Our target was a type III secretion protein from Acetobacter.

Target sequence: MTMPAALPPTVQMIQSMHSSHLQLRLPALRRETILRLQACTRLTGKLSDLFPSETFQQPPAAQTACEALASQTSHVIMQAGYRMSALTYWRELAKHVDKHSVTLIDSALGAELRLSAIRLGAQLAGHSPSPLTSPPTSTSPTEPQVLIRTLTDFAHSCLARWHMTLRAEYRPVARLKLPATNLPQAAAGHFDPVILYVAQEITGHV

Starting binder sequence: MSKFIEKMEQLLDAIAEGDEEKAIKLMKELLKSMDEEAREALKDFIELLTFLFGDDDEGGKILQRIIKMFKKAQ

The predicted pose of the binder on its target:
């Protein structure tokens, strides 16, 4: 069995963090330049000097899927949030069938996300027990732009809940994987099953 | 000023790629279009480049040439 070469912890963290943390510390650079610097292994050691040294302390070995999710890249984690949200709102997504609505939603969220969430949401809703619960808003958004904003806000709320429930040793690492802005209000605890489901799906952790 | 900033970022990319010829061309263009406000911006940007590339073998050599060009232009 061949193991891939391990990157140093500081390099791995810089390359996997949400680019907005680097953007805050390098405000004169455009986002595209930040992304290129972040990807450059040669420079990531220097980029780590922009942070306090304790920033890169390694958490203990992951014991749960939610902890294992924290080791993923910011992109994967943000997409996990959108998947949690899309699964929760699968019925609302399924209601928007006209070309205009589908085009807007797919442009914002991706067609694969929408279609897979509708398919899997329907399957999971029939399961007993189901990891899905009713979405937090009782009214279905009729406008696609409102649905997109609702899904996005709930994705971030799910990720805030995920972050809040982690062990203290995981919170700093997980925080760097989320946008540098203030975290929104966390989703209610009854959404923990869909959060766990997506974390297990991504990480393979039981 | 926005075109000047774009060119400074292109200079950063050229140094990161190890493309000395492109880096020198871009630096010449920056120096040619430099007014007083742009000079302060370029000075600050060279400090950023020094932070990023100062210890780098390939990029550090190019950076030293860029710094020499800047000092000569003052």
């Amino acid at each position: 069995m061949t193991m891939p070469a391990a990157l140093p912890p500081t390099v791995q963290m810089i390359q996997s963090m949400h680019s907005s943390h680097l953007q805050l510390r390098l405000p004169a650079l455009r986002r595209e330049t930040i992304l290129r610097l972040q990807a450059c292994t040669r420079l990531t050691g220097k980029l780590s000097d922009l942070f306090p040294s304790e920033t890169f302390q390694q958490p203990p070995a992951a014991q749960t899927a939610c902890e294992a999710l924290a080791s993923q890249t910011s992109h994967v984690i943000m997409q996990a949030g959108y998947r949690m949200s899309a699964l929760t709102y699968w019925r609302e997504l399924a209601k928007h069938v006209d070309k205009h609505s589908v085009t807007l939603i797919d442009s914002a969220l991706g067609a694969e996300l929408r279609l897979s969430a509708i398919r899997l949401g329907a399957q999971l809703a029939g399961h007993s027990p189901s990891p899905l619960t009713s979405p937090p808003t009782s009214t279905s958004p009729t406008e696609p732009q409102v649905l997109i904003r609702t899904l996005t806000d709930f994705a971030h709320s799910c990720l805030a809940r995920w972050h809040m429930t982690l062990r203290a040793e995981y919170r700093p690492v997980a925080r760097l994987k989320l946008p540098a802005t203030n975290l929104p209000q966390a989703a209610a605890g009854h959404f923990d099953p869909v959060i766990l489901y997506v974390a297990q799906e991504i990480t393979g952790h039981v | 000023m926005s075109k000047f900033i774009e060119k400074m970022e292109q200079l950063l990319d050229a140094i990161a790629e190890g493309d000395e010829e492109k880096a020198i061309k871009l630096m010449k263009e920056l120096l040619k279009s430099m007014d007083e406000e742009a000079r302060e911006a370029l000075k600050d940007f060279i400090e950023l480049l020094t932070f990023l590339f100062g210890d780098d073998d390939e990029g550090g050599k190019i950076l030293q040439r860029i710094i020499k060009m800047f000092k000569k232009a003052q």

Every structure here was predicted, and every binding outcome was computed from those structures rather than measured.

## Trial 1: Position 45

We began in the binder's third helix, with F to Q at position 45, and computed binding went down. F45 had only grazed the target's L29, yet with glutamine the binder could no longer be placed reliably on the target. So faint a contact hardly explained the drop. The starting sequence remained our working design, the best so far and the base for the next substitution.

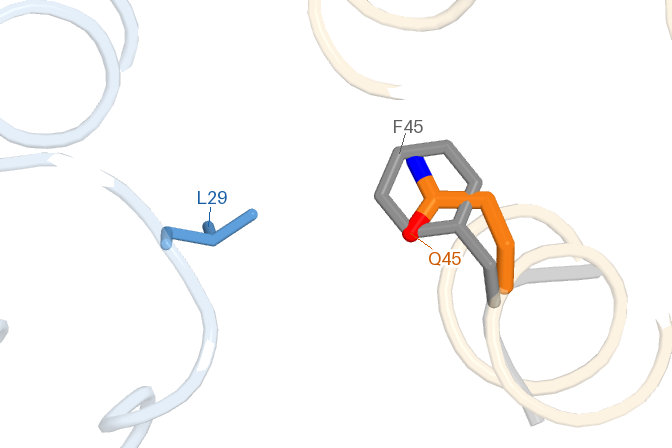
F to Q at binder position 45 beside target L29, with the old side chain in gray, the new one in orange and the target in blue. Each close-up shows one of several predicted models, with close polar atoms joined by dashes; only those that persist from model to model count as bonds in the text.

## Trial 2: Position 52

Further along that helix came L to M at position 52. Computed binding went down here too, and the leucine stayed. L52 had rested against the target's L37, whereas the methionine variant had no dependable placement. Both side chains are hydrophobic, so the difference may have been one of shape, with branched leucine fitting better than a longer, more flexible chain.

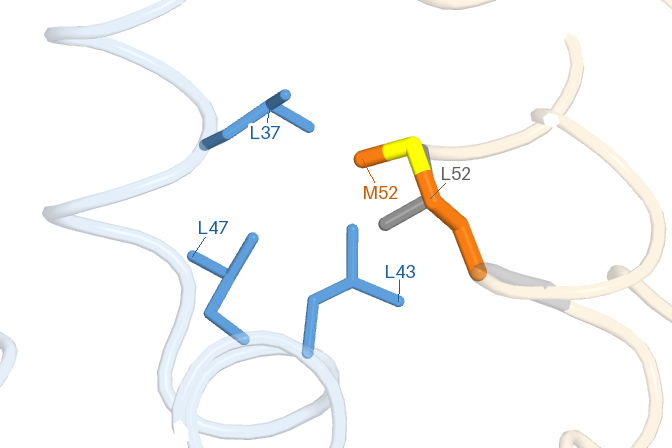
L to M at binder position 52, overlaid on the earlier design's pose, with target L37, L43 and L47.

## Trial 3: Position 56

In the loop after the third helix, D to T at position 56 sent computed binding down. D56 had lain against the target's R42 and formed a salt bridge with it. Threonine has no charge to offer an arginine, which was a plausible cause, although the new complex was too uncertain to show what it did instead. We kept the aspartate.

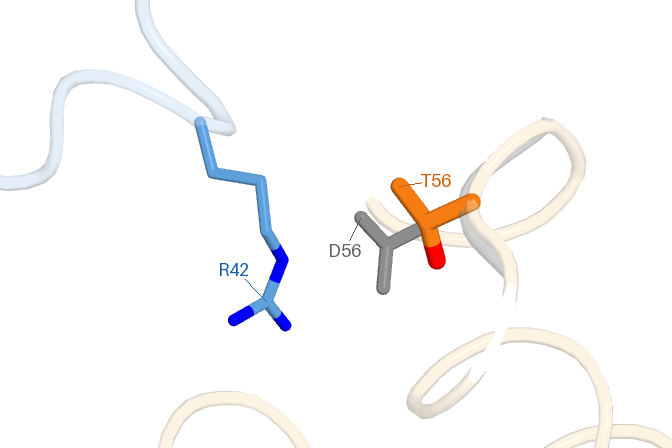
D to T at binder position 56, overlaid on the earlier design's pose, with target R42.

## Trial 4: Position 16

Over in the first helix, the substitution was A to Y at position 16, and computed binding went up. Alanine had offered only a backbone hydrogen bond to the target's R42. Tyrosine preserved that bond and also settled against the target's C40 and L43, though binder L52 lost its packing with target L37. The larger side chain probably helped by covering a hydrophobic patch beyond alanine's reach. Y16 entered the working design.

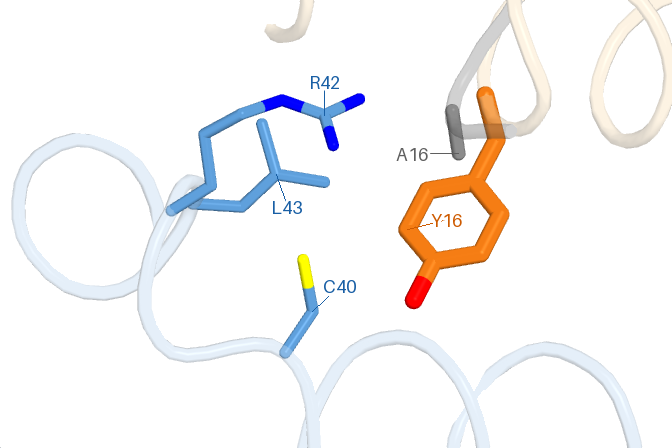
A to Y at binder position 16, with target C40, R42 and L43.

## Trial 5: Position 51

Back in the third helix, with F to Y at position 51, computed binding went down. In the working design, F51 leaned on the target's L50, while the tyrosine variant gave no trustworthy arrangement of the two proteins. The added hydroxyl may have been awkward to accommodate in this particular design, but the contacts could not tell us. Phenylalanine stayed.

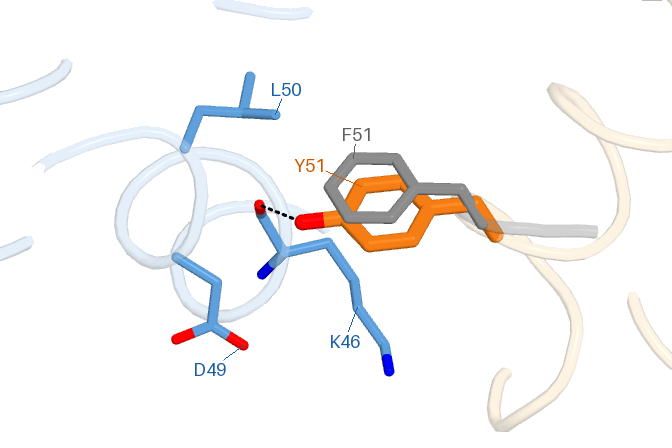
F to Y at binder position 51, with target K46, D49 and L50.

## Trial 6: Positions 13 and 51

This trial combined D to H at position 13, in the first helix, with F to M at position 51, in the third. Computed binding went down, and neither was kept. The first substitution removed the acid that had paired with the target's R36, and the second removed the ring that had lain on its L50. Either loss could have mattered, and with the binder's placement now uncertain, we could not separate them.

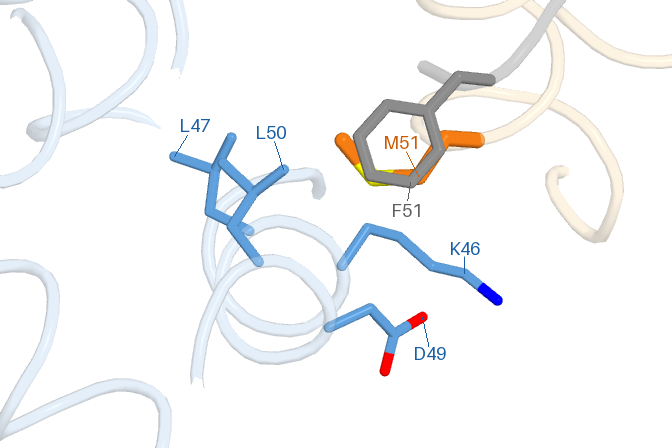
F to M at binder position 51, with target K46, L47, D49 and L50.

## Trial 7: Positions 9 and 55

Next came E to D at position 9, in the first helix, and D to W at position 55, in the loop. Together they took computed binding down.

E9 had been a busy residue. It lay against the target's L29 and R30, formed a salt bridge with R30, and hydrogen bonded to both the R30 backbone and T33. Binder D55 had rested on the target's K46 and paired with its charge. So one acid was shortened and the other gave way to a bulky, neutral ring. The variant had no convincing position on the target, and we could not assign the drop to either change. The working design stood.

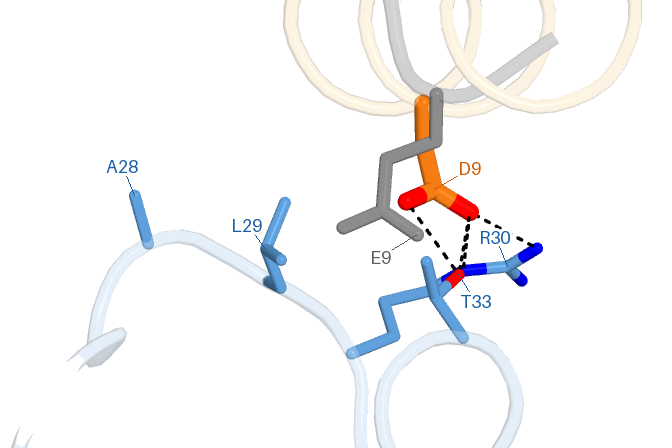
E to D at binder position 9, with target A28, L29, R30 and T33.

## Trial 8: Positions 48 and 52

Two substitutions then arrived a turn apart on the third helix, L to F at position 48 and L to I at position 52. Computed binding went down sharply. L48 had sat against the target's L29, while L52 by now only brushed its L37, L43, K46 and L47. Both replacements were hydrophobic, yet the prediction no longer settled on a clear complex. Perhaps the ring was too bulky, or isoleucine's branch near the backbone fitted poorly in the helix. Both leucines were retained.

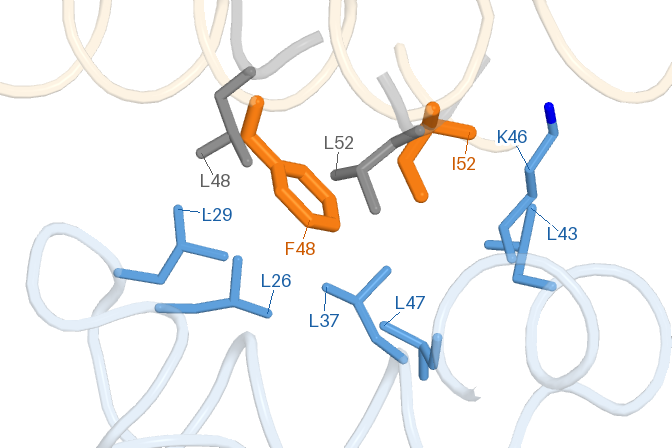
L to F at binder position 48 and L to I at position 52, with target L26, L29, L37, L43, K46 and L47.

## Trial 9: Positions 9 and 56

With E to L at position 9 and D to Q at position 56, computed binding went down a long way. These acids had formed salt bridges with the target's R30 and R42, respectively. Neither replacement carries a charge, and leucine's side chain also cannot make the hydrogen bonds that E9 had made to target R30 and T33. Losing those polar links was a likely explanation, though there was no reliable complex in which to check each one's share. We carried neither forward.

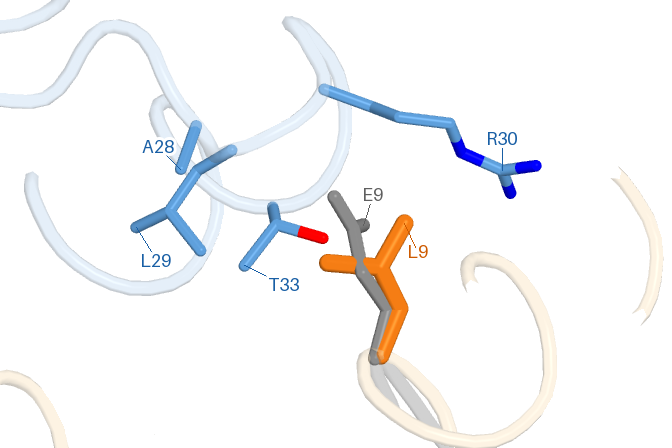
E to L at binder position 9, overlaid on the earlier design's pose, with target A28, L29, R30 and T33.

## Trial 10: Positions 9 and 13

Within the first helix, E to D at position 9 was paired with D to L at position 13, and computed binding went up. The shorter D9 still made the salt bridge to target R30 and the hydrogen bonds to the R30 backbone and T33. It now lay against R30 and T33 and no longer against L29. L13 gave up the salt bridge to target R36 and nestled against T33, while binder L12 shifted its contact from target T33 to L37.

Both substitutions joined the working design. Aspartate could evidently do the polar work at position 9, and leucine may have suited the nonpolar part of T33, but the credit belonged to the pair. This also hinted that tryptophan had been the trouble in trial 7.

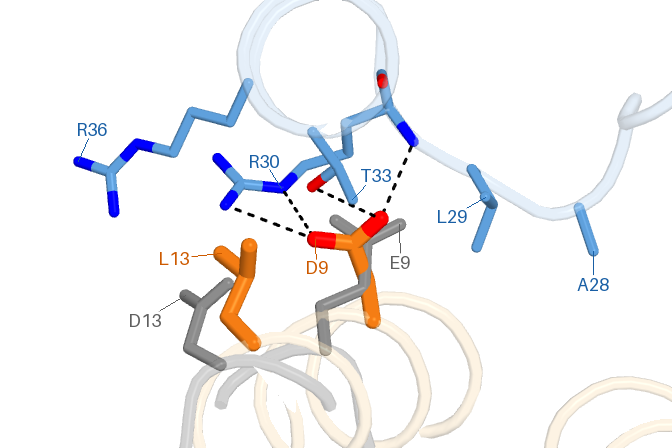
E to D at binder position 9 and D to L at position 13, with target A28, L29, R30, T33 and R36.

## Trial 11: Position 16

One helical turn along, the substitution was Y to M at position 16. Computed binding went up by a large margin. Methionine held on to tyrosine's contacts with target C40 and L43, along with the backbone hydrogen bond to R42, and it reached R36 and L37 as well. Binder L52 also regained its packing against target L37. A flexible hydrophobic chain seemed to follow this surface more closely than a rigid ring could. M16 was carried forward.

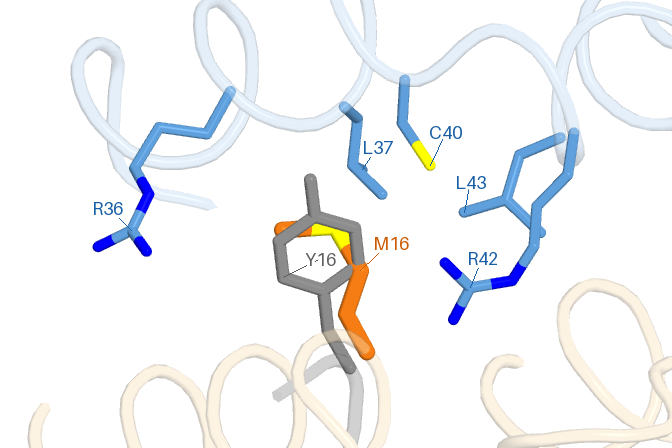
Y to M at binder position 16, with target R36, L37, C40, R42 and L43.

## Trial 12: Position 51

F to Y at position 51 came up again, now in the updated working design, and computed binding held about level. Phenylalanine had lain across the target's K46, D49 and L50. Tyrosine kept K46 and L50 and added a hydrogen bond to the K46 backbone, but it let go of D49, and binder D55 stopped packing against K46. Those gains and losses may have cancelled. F51 stayed, and the contrast with trial 5 showed how a substitution's effect could depend on the rest of the binder.

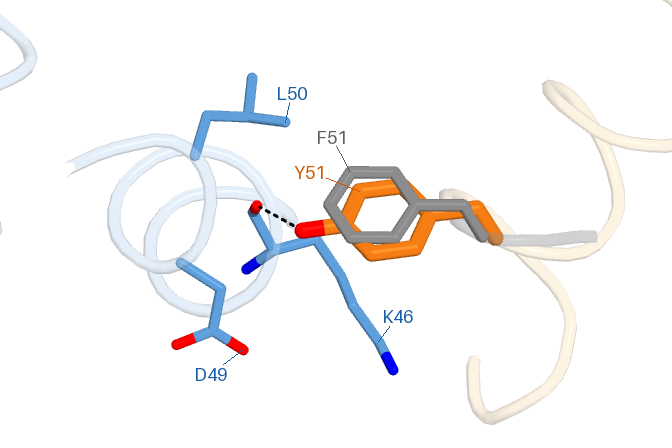
F to Y at binder position 51, with target K46, D49 and L50.

## Trial 13: Positions 6 and 45

Here we had E to I at position 6, in the first helix, and F to H at position 45, in the third. Computed binding went up, and both were adopted. E6 had no consistent partner in the working design, whereas I6 lay against the target's R30. Binder L12 also recovered its contact with target T33. Meanwhile, F45 had been resting on target L29, which H45 only skimmed. Isoleucine against arginine's hydrocarbon stem was an appealing explanation, but neither substitution was tested alone.

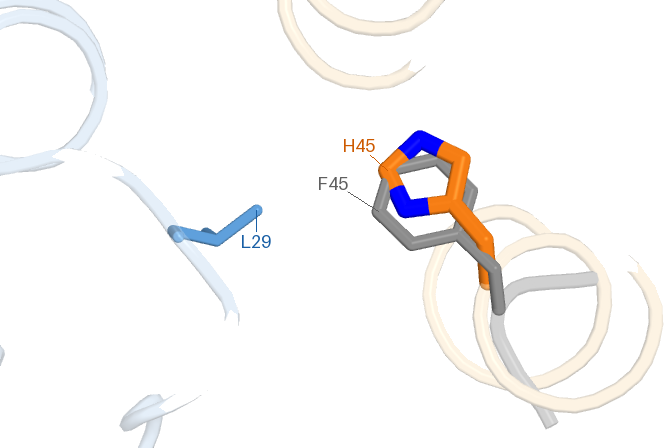
F to H at binder position 45, with target L29.

## Trial 14: Position 16

Then came M to Y at position 16, and computed binding went down steeply. Tyrosine still touched target C40 and L43 and kept the backbone bond to R42, but methionine's contacts with R36 and L37 disappeared. The losses spread, too, as binder I6, L12 and L52 came away from target R30, T33 and L37, respectively. This mirrored trial 11 and suggested that the fit at position 16 helped seat both helices. We kept methionine.

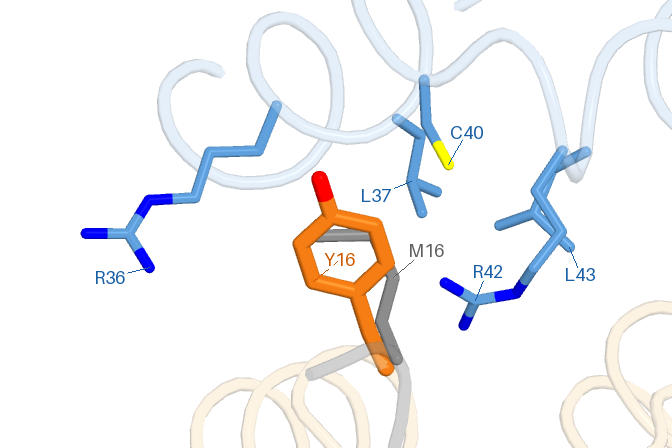
M to Y at binder position 16, with target R36, L37, C40, R42 and L43.

## Trial 15: Position 55

In the loop, D to Q at position 55 left computed binding essentially unchanged. Aspartate had lain against the target's K46 in a salt bridge, and glutamine made a hydrogen bond to the same lysine. A neutral polar partner therefore appeared to be enough here. With no gain, D55 stayed in the working design.

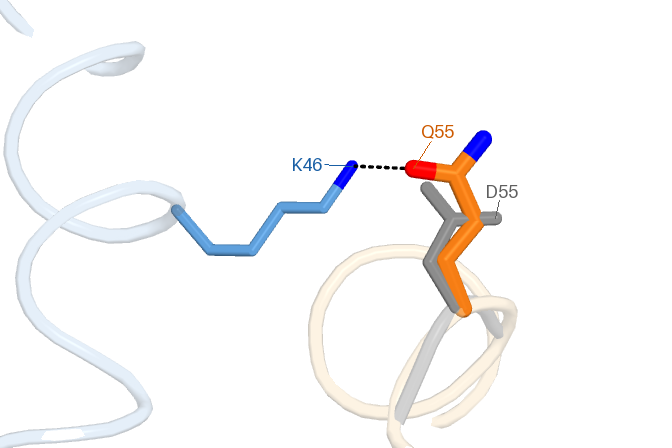
D to Q at binder position 55, with target K46.

## What the predictions favored

The best design overall was the one from trial 13, with computed binding far above the start and a confidently predicted interface. It differed from the starting binder in carrying I6, D9, L13, M16 and H45.

Final binder sequence: MSKFIIKMDQLLLAIMEGDEEKAIKLMKELLKSMDEEAREALKDHIELLTFLFGDDDEGGKILQRIIKMFKKAQ

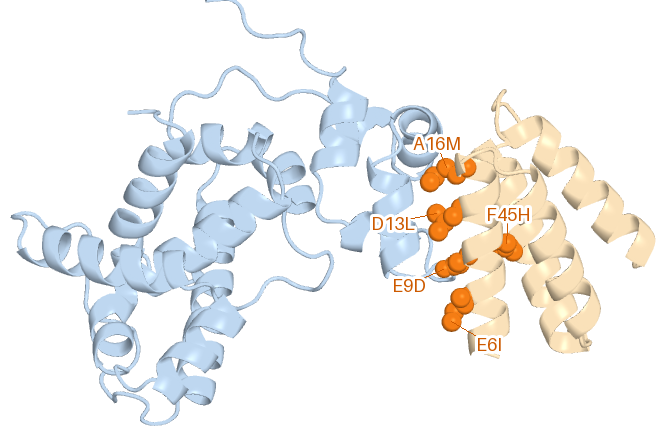
The whole final complex, with the target in pale blue, the binder in pale orange and the side chains that differ from the start as orange spheres.

So what did this target want from a binder? Along the first helix, the predictions favored a mostly hydrophobic face. The clearest case was position 16, where flexible methionine covered target R36, L37, C40 and L43 and did far better than tyrosine, which had itself beaten alanine. Binder I6, L12 and L13 extended that face toward target L29, R30 and T33, although their individual contributions were never isolated. Among them sat an acid at position 9, hydrogen bonding to target T33 and the R30 backbone.

On the third helix, the predictions favored keeping leucines at 48 and 52, against target L29 and L37, and phenylalanine at 51, across K46, D49 and L50. Binder F53, never varied, rested on target L43. Around this packing, polar side chains met the target's positive charges: an acid at 56 for R42, and aspartate or glutamine at 55 for K46. Binder E17 and E58, also untested, formed salt bridges to target R36 and R42 in the final model.

As for what to avoid, predicted binding suffered with glutamine at 45, methionine at 52, threonine at 56 and a return to tyrosine at 16, while tyrosine at 51 was neutral at best. The paired trials argued more tentatively against losing the acid at 9, losing the ring at 51, placing histidine at 13 or isoleucine at 52, and putting bulky aromatic side chains at 48 or 55.